Client: The target is large ribosomal subunit protein bL21, from the Terrabacteria group.

Target sequence: MAYAIIETGGKQLRVEPGRFYDVERLPIEPEGTIDLEQVLLVQTDSQVHVGQPYVSGAVVSGTVMEHRRGPKVIVYKMRPKKKTRRKKGHRQELTRIMINEIRLNGESLGG

Starting nanobody: QVQLVESGGGLVQTGGSLRLSCAASGRTEDIYEMGWFRQAPGKEREFVSSINWFTGGTFYANSVKGRFTISRDNAKNTVYLQMNSLKAEDTAVYYCAATLLIRRSGRYVLSEYYWGQGTQVTVSS

This is the structural model for those sequences.
Amino acid sequence: MAYAIIETGGKQLRVEPGRFYDVERLPIEPEGTIDLEQVLLVQTDSQVHVGQPYVSGAVVSGTVMEHRRGPKVIVYKMRPKKKTRRKKGHRQELTRIMINEIRLNGESLGG
Amino acid sequence: QVQLVESGGGLVQTGGSLRLSCAASGRTEDIYEMGWFRQAPGKEREFVSSINWFTGGTFYANSVKGRFTISRDNAKNTVYLQMNSLKAEDTAVYYCAATLLIRRSGRYVLSEYYWGQGTQVTVSS
């Protein structure tokens, strides 16, 4: 079973082919395909490829499924027994991507 | 291809402030995200802050949140990092970084980071 660690929005995300993940909003229409080159690590059944910082020749391929917004974050003022004047929601813009495959030097490692 | 030029580094006392700048040139129309990483001697390069060119969203490493502020000037393709309340552990080479979203024959590529040359920030007591 292969997986990769990719870098996105200043954070790291462990991905596997055939699973979907939410990443920072991309200006790509649903069904559009994307290759992600910020691959920090690739793990296969028998090998680990660690990037310095990126694994050369590694690509994670995905398909945009939809655009969505993250959970609403409600901000409260901290006062005893005092209702906040207004609840404010802040939602991160996200894009859901189905991960199709992990490739190393053109060779598919899974998906 | 994009070129990144940093400026604003230097020597500052603990508690002081510095402002870093990074100007992009080249394929600036494809910029998706710009930001800052840093690397102290003997340590791995670590994320500091970024700003998304498409959404305007900002992100910060926990170690700098509340002290550092990232901003941009879209007309100049420039990103800034205002660093306040500097500590000795902030001493590092600070690298500007950018990612491009490039369209090729019906598919998109989110590039590896392009890096600037780095600018030294030294915080002394």

Consultant: All the structures and binding outcomes here come from prediction, and none from measurement.

Client: With each chain numbered sequentially, the first trial is G106L, at a CDR3 glycine that grazes target T33. Does it make the binder stick better?

Consultant: No, predicted binding stays roughly where it was. Leucine also only brushes T33, so its bulk seems to find nothing to fill. The starting design remains the reference, our running best.

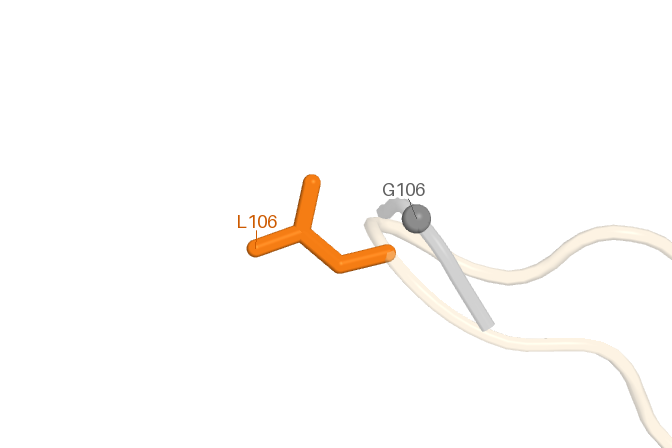
G106L in close-up, with old side chains gray and new ones orange, and with no target residue, blue in other views, near enough to draw. Throughout, dashed lines are the polar contacts of just the one model drawn; the description keeps to bonds found in a majority of the models.

Client: L110 in CDR3 rests on target L36 and makes backbone hydrogen bonds with D35 and E37. Is L110W predicted to bind more strongly?

Consultant: No, it appears comparable. Tryptophan keeps those contacts and reaches target T8, V23, L26 and I34, but binder S111 and Y113 lose hold of target Q38. The gains and losses may cancel.

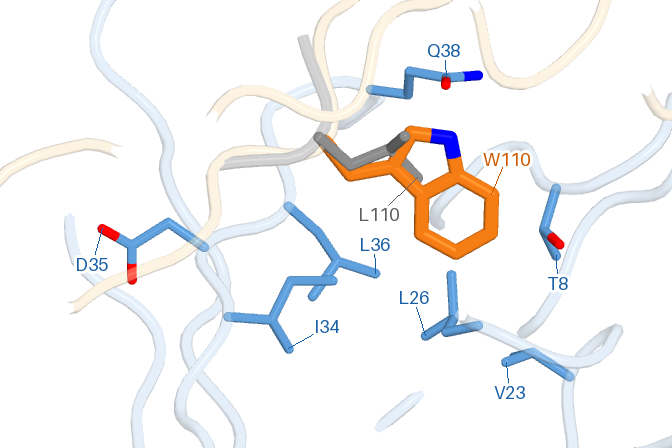
L110W among target T8, V23, L26, I34, D35, L36 and Q38.

Client: N52 in CDR2 hydrogen-bonds to target E24, and L101 in CDR3 lies against target P27 and I28. Does N52L with L101E outperform the reference?

Consultant: No, it is predicted to underperform badly, and no reliable binding arrangement emerges. Leucine cannot supply the hydrogen bond, and glutamate would put charge against a nonpolar patch. Either could be responsible.

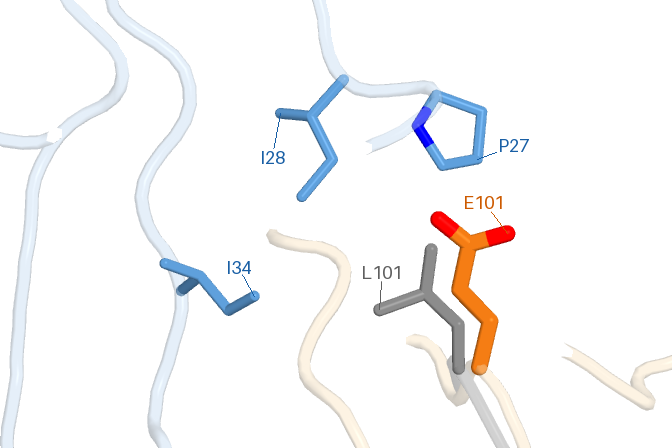
L101E, overlaid on the reference pose, with target P27, I28 and I34.

Client: F54 in CDR2 leans on target R25 and P27. What is the expected effect of F54L?

Consultant: Essentially no effect on binding is expected. Leucine covers the same residues, which suggests the aromatic ring is dispensable.

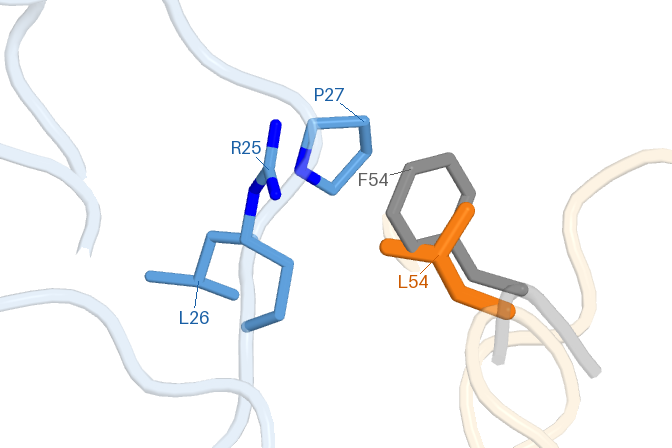
F54L beside target R25, L26 and P27.

Client: E112 in CDR3 sits against target E37 and Y54. Does E112N make the binder stick better?

Consultant: No, modelled binding hardly moves. Asparagine stays against E37, with a backbone hydrogen bond, but loses Y54. Removing an acid from beside another acid may be offset by the shorter reach.

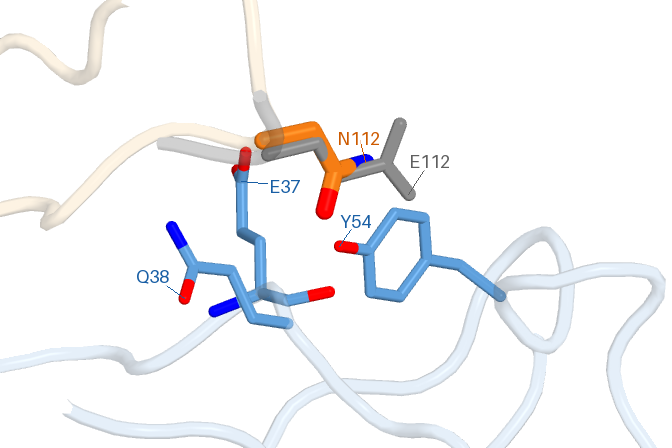
E112N near target E37, Q38 and Y54.

Client: Next, E112Q comes with F59L, at a CDR2 residue touching target E24. Is this variant predicted to bind more strongly?

Consultant: Yes, it appears to, and it becomes the reference. L59 settles against target G9. Q112 retains target E37 and Y54 and hydrogen-bonds to the E37 backbone. Glutamine plausibly removes repulsion while preserving reach, though neither substitution is tried alone.

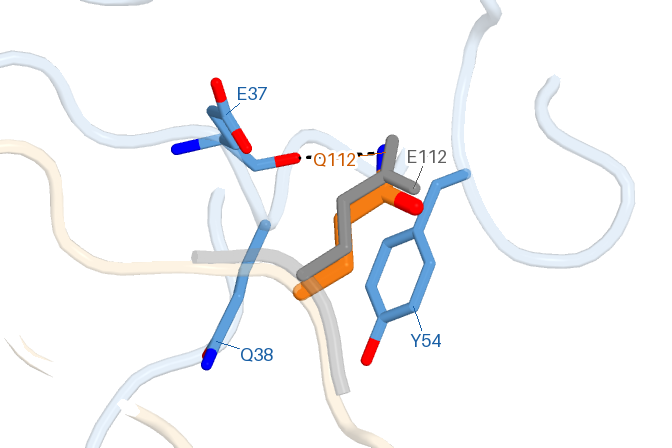
E112Q with target E37, Q38 and Y54.

Client: Y113 in CDR3 contacts target E7 and Q38. Does Y113R outperform the reference?

Consultant: Yes, it is predicted to outperform, and it is carried forward. Arginine forms a salt bridge with target E7 and lies along Q38 and Y54. Its long, positively charged side chain probably suits this acidic spot better than tyrosine does.

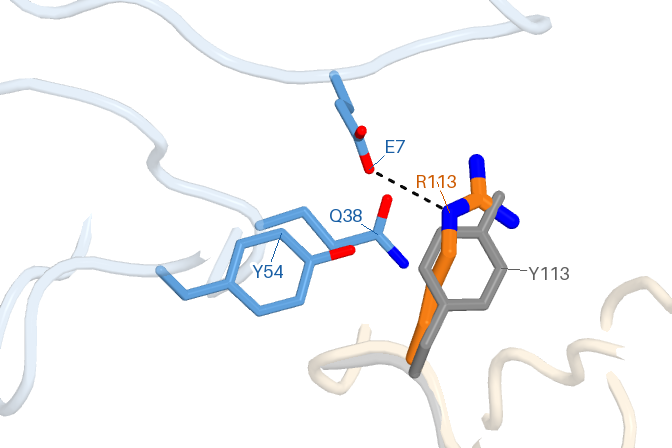
Y113R with target E7, Q38 and Y54.

Client: R107 in CDR3 makes a salt bridge with target D35. What should I expect from R107N?

Consultant: No real effect on binding is expected. Asparagine hydrogen-bonds to target T33, D35 and the I34 backbone, perhaps compensating for the charge. Binder R104 also loses a salt bridge to target E37.

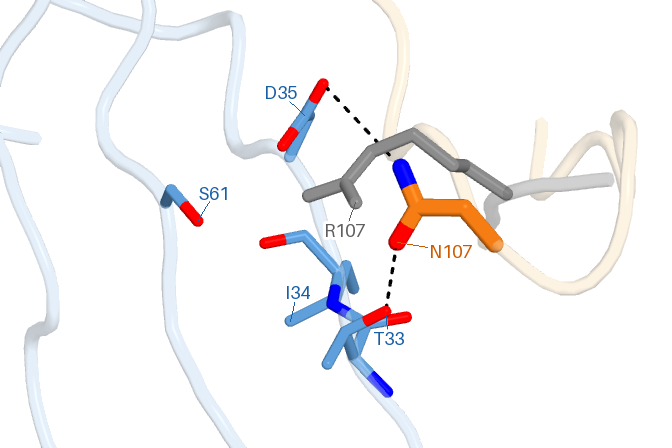
R107N near target T33, I34, D35 and S61.

Client: In the current reference, binder F54 rests on target P27. Does F54I make the binder stick better?

Consultant: No, predicted binding is about level. Isoleucine keeps the P27 contact, so various nonpolar shapes seem to serve here.

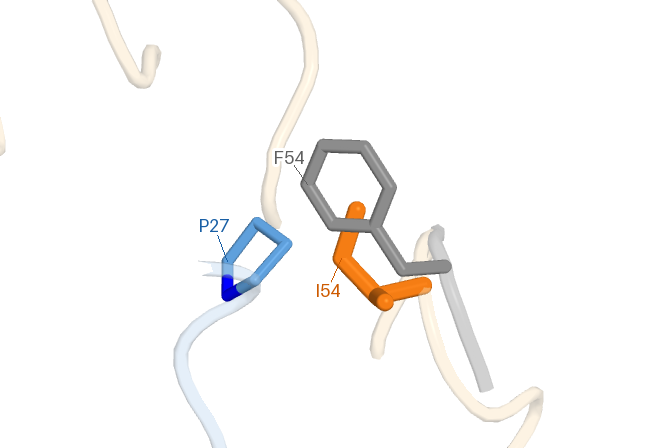
F54I beside target P27.

Client: T58 in CDR2 has no lasting target contact, while binder R113 pairs with target E7 and touches Q38 and Y54. Is T58K with R113G predicted to bind more strongly?

Consultant: No, it appears to bind more weakly. K58 finds no steady partner either. Glycine gives up the salt bridge and scarcely reaches Q38 or Y54, and binder S111 loses its bond to target Q38. Removing arginine is the likelier cause, though it is not isolated.

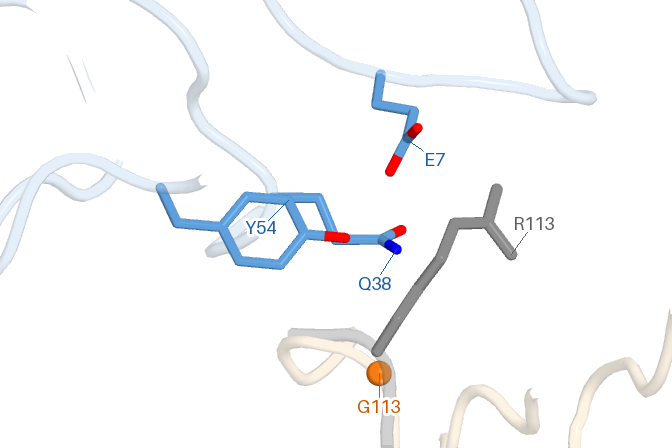
R113G with target E7, Q38 and Y54.

Client: Y32 in CDR1 hydrogen-bonds to the backbone of target E24 and R25 and covers R25, L26 and P27. Does Y32N outperform the reference?

Consultant: No, they are predicted to perform alike. Asparagine only skims target L26, and binder N52 loses its hydrogen bond to target E24. Small gains elsewhere may compensate, but the contacts do not really explain this tolerance.

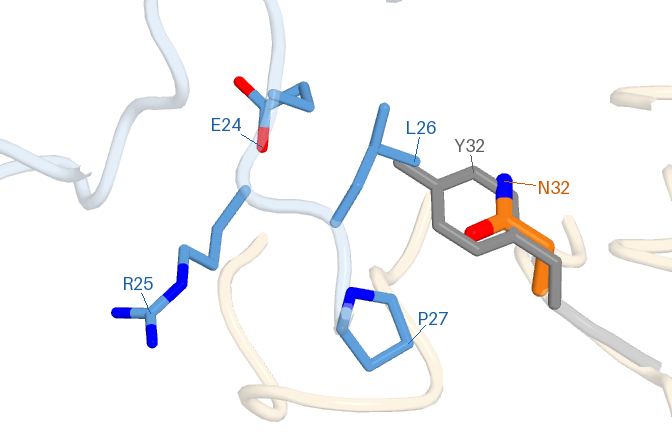
Y32N near target E24, R25, L26 and P27.

Client: The same tyrosine changes in Y32R, together with V109T at a CDR3 residue touching target E37. What is the expected effect?

Consultant: The pair is expected to diminish binding greatly. R32 keeps the bond to the target E24 backbone and the L26 contact, and T109 still touches E37. Binder N52, T99 and R104 lose polar contacts, but those also disappear in harmless trials. Arginine might sit poorly near target R25, or threonine might be too polar; the cause is unresolved.

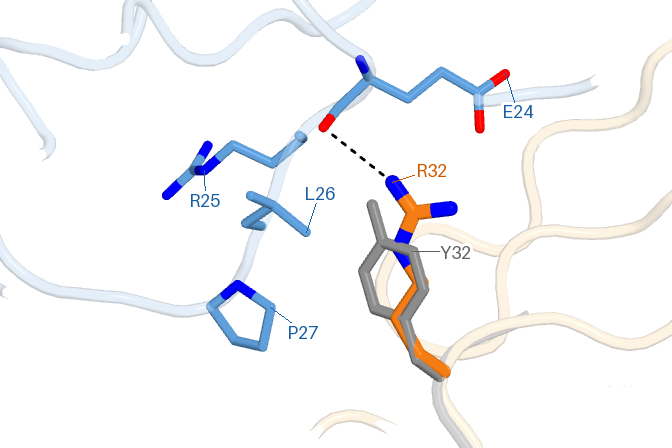
Y32R near target E24, R25, L26 and P27.

Client: Binder L110 now touches target L26 and L36, alongside its backbone bonds. Does L110Q make the binder stick better?

Consultant: No, computed binding is much the same. Glutamine keeps target L36 and the backbone bonds to D35 and E37. Taken with the tryptophan result, this suggests that the main chain matters most here.

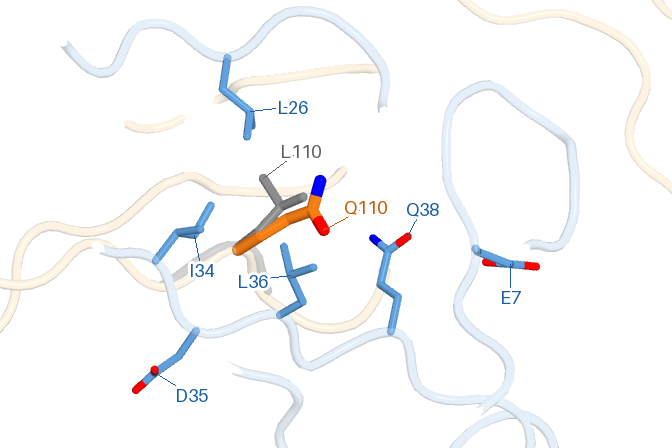
L110Q among target E7, L26, I34, D35, L36 and Q38.

Client: Binder L59 touches target G9, and binder V109 touches target E37. Is L59Y with V109L predicted to bind more strongly?

Consultant: No, it appears weaker. Y59 moves to target E24 and Q92, hydrogen-bonding to the latter, and L109 adds target D35. Meanwhile, binder R104 loses its salt bridge and L110 leaves target L26. The larger side chains may disturb the fit, but neither can be singled out.

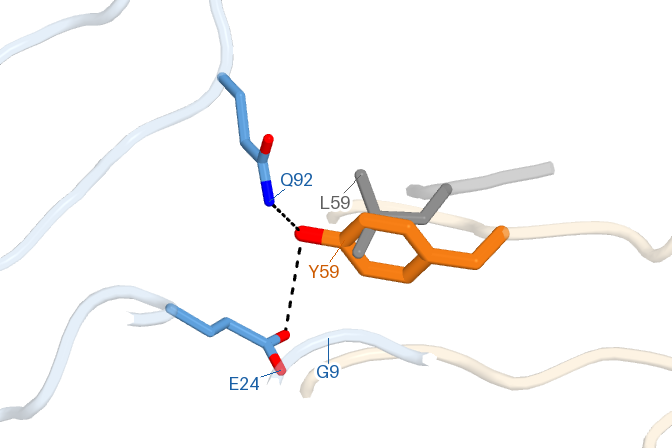
L59Y with target G9, E24 and Q92.

Client: Binder F54 rests on target P27, and binder R107 pairs with target D35. Does F54Y with R107N outperform the reference?

Consultant: No, their predicted binding is alike. The new tyrosine touches target R25 and P27, while N107 repeats its hydrogen bonds to target T33, I34 and D35. Both positions seem accommodating.

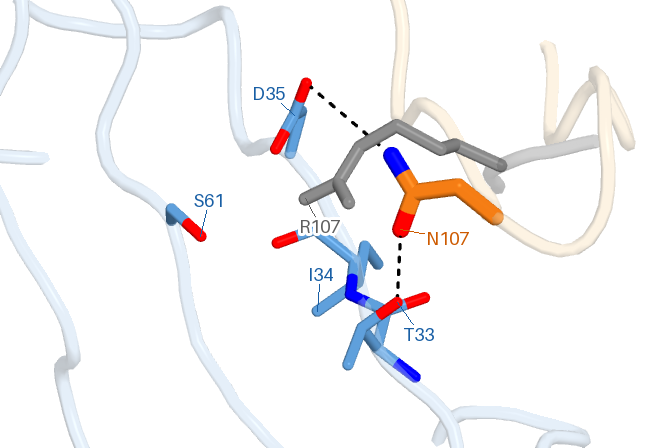
R107N, from the paired trial, near target T33, I34, D35 and S61.

Client: T55 in CDR2 touches target R25 and E93, and binder T58 has no stable partner. What is the expected effect of T55M with T58Q?

Consultant: Binding is expected to be largely unaffected. Methionine keeps only target E93 and Q58 stays unengaged, so these positions probably contribute little.

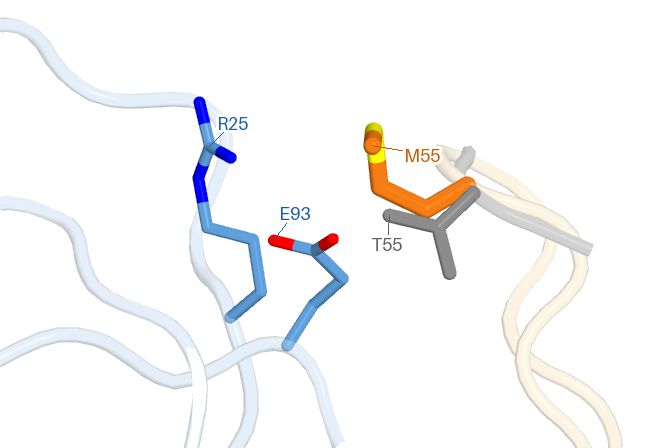
T55M beside target R25 and E93.

Client: Does T55N with R107K make the binder stick better? It alters that same threonine and the arginine paired with target D35.

Consultant: No, predicted binding holds roughly steady. N55 hydrogen-bonds to target E93. K107 preserves the salt bridge but lies near the target's own R103, whose positive charge may limit any benefit.

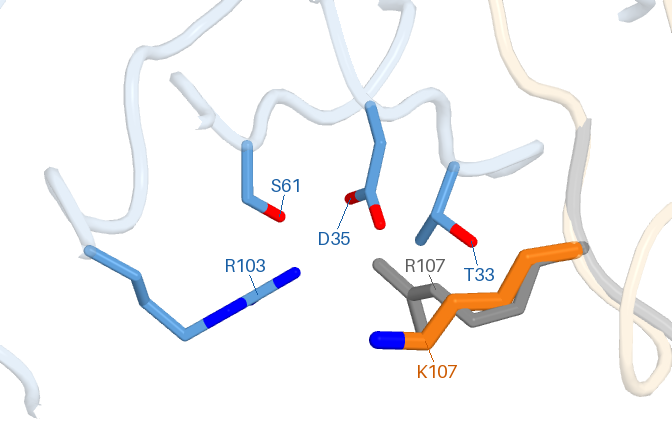
R107K near target T33, D35, S61 and R103.

Client: In CDR3, T99 hydrogen-bonds to target Q38, as does the backbone of S111. Is T99S with S111K predicted to bind more strongly?

Consultant: Yes, it appears stronger, and it becomes the reference. Both bonds persist, binder V109 gains target D35, and binder L110 trades target L26 for Q38. Lysine may complement this acidic region, or serine may let the loop settle. No lysine salt bridge appears, and the credit cannot be divided.

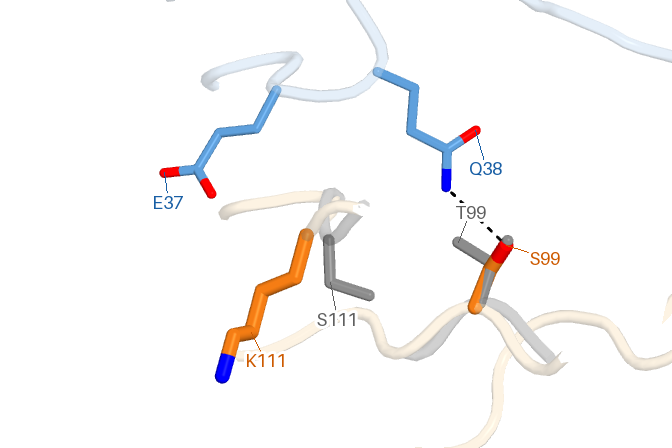
S111K and T99S with target E37 and Q38.

Client: Binder L101 lies on target P27 and I28, while binder R113 pairs with target E7 and hydrogen-bonds to Q38 and Y54. Does L101Y with R113F outperform the reference?

Consultant: No, it is predicted to fall far short, with no dependable placement on the target. Phenylalanine cannot make arginine's polar bonds, and tyrosine may crowd leucine's site. Either or both could explain it.

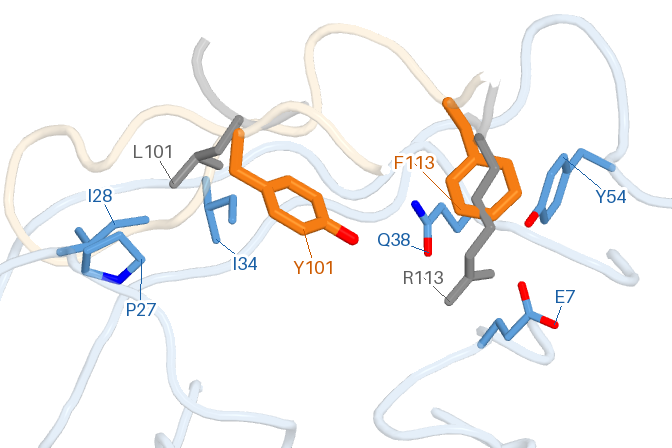
L101Y and R113F, overlaid on the reference pose, with target E7, P27, I28, I34, Q38 and Y54.

Client: Which design is best overall?

Consultant: The one carrying F59L, T99S, S111K, E112Q and Y113R. It is predicted to bind far better than the starting nanobody, with a confidently modelled interface.

Final sequence: QVQLVESGGGLVQTGGSLRLSCAASGRTEDIYEMGWFRQAPGKEREFVSSINWFTGGTLYANSVKGRFTISRDNAKNTVYLQMNSLKAEDTAVYYCAASLLIRRSGRYVLKQRYWGQGTQVTVSS

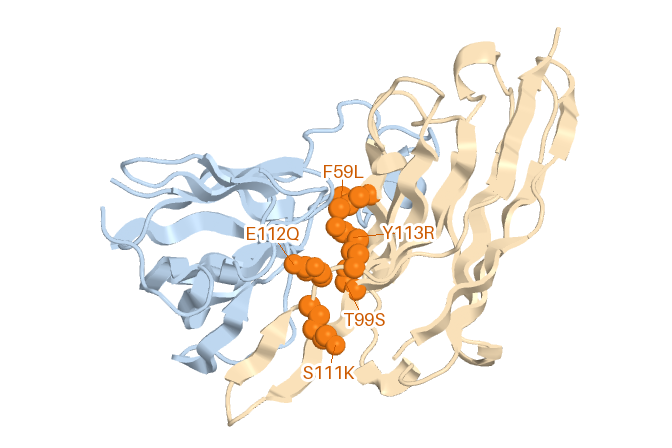
The whole final complex, with the target pale blue, the binder pale orange and the side chains that differ from the start as orange spheres.

Client: What does this target want from a binder?

Consultant: The predictions favor a CDR3 whose backbone, at Y108, L110 and K111, hydrogen-bonds along target T33, D35, E37 and Q38. Around that acidic stretch they favor neutral or positive side chains. The clearest case is arginine at binder 113, facing target E7. Glutamine at 112 with leucine at 59, and serine at 99 with lysine at 111, are supported as pairs.

They also favor keeping binder L101 on target P27 and I28, N52 at target E24, and V109 against target E37. Every variant altering these is predicted to bind worse, although each carries a second substitution.

Binder 54 accepts several hydrophobic or aromatic residues, 107 accepts several hydrogen-bond donors, and 55, 106 and 110 tolerate the replacements tried. The predictions argue against giving up R113, putting charge or bulk at 101, or combining Y32R with V109T or L59Y with V109L. Extra contacts alone do not reliably improve predicted binding.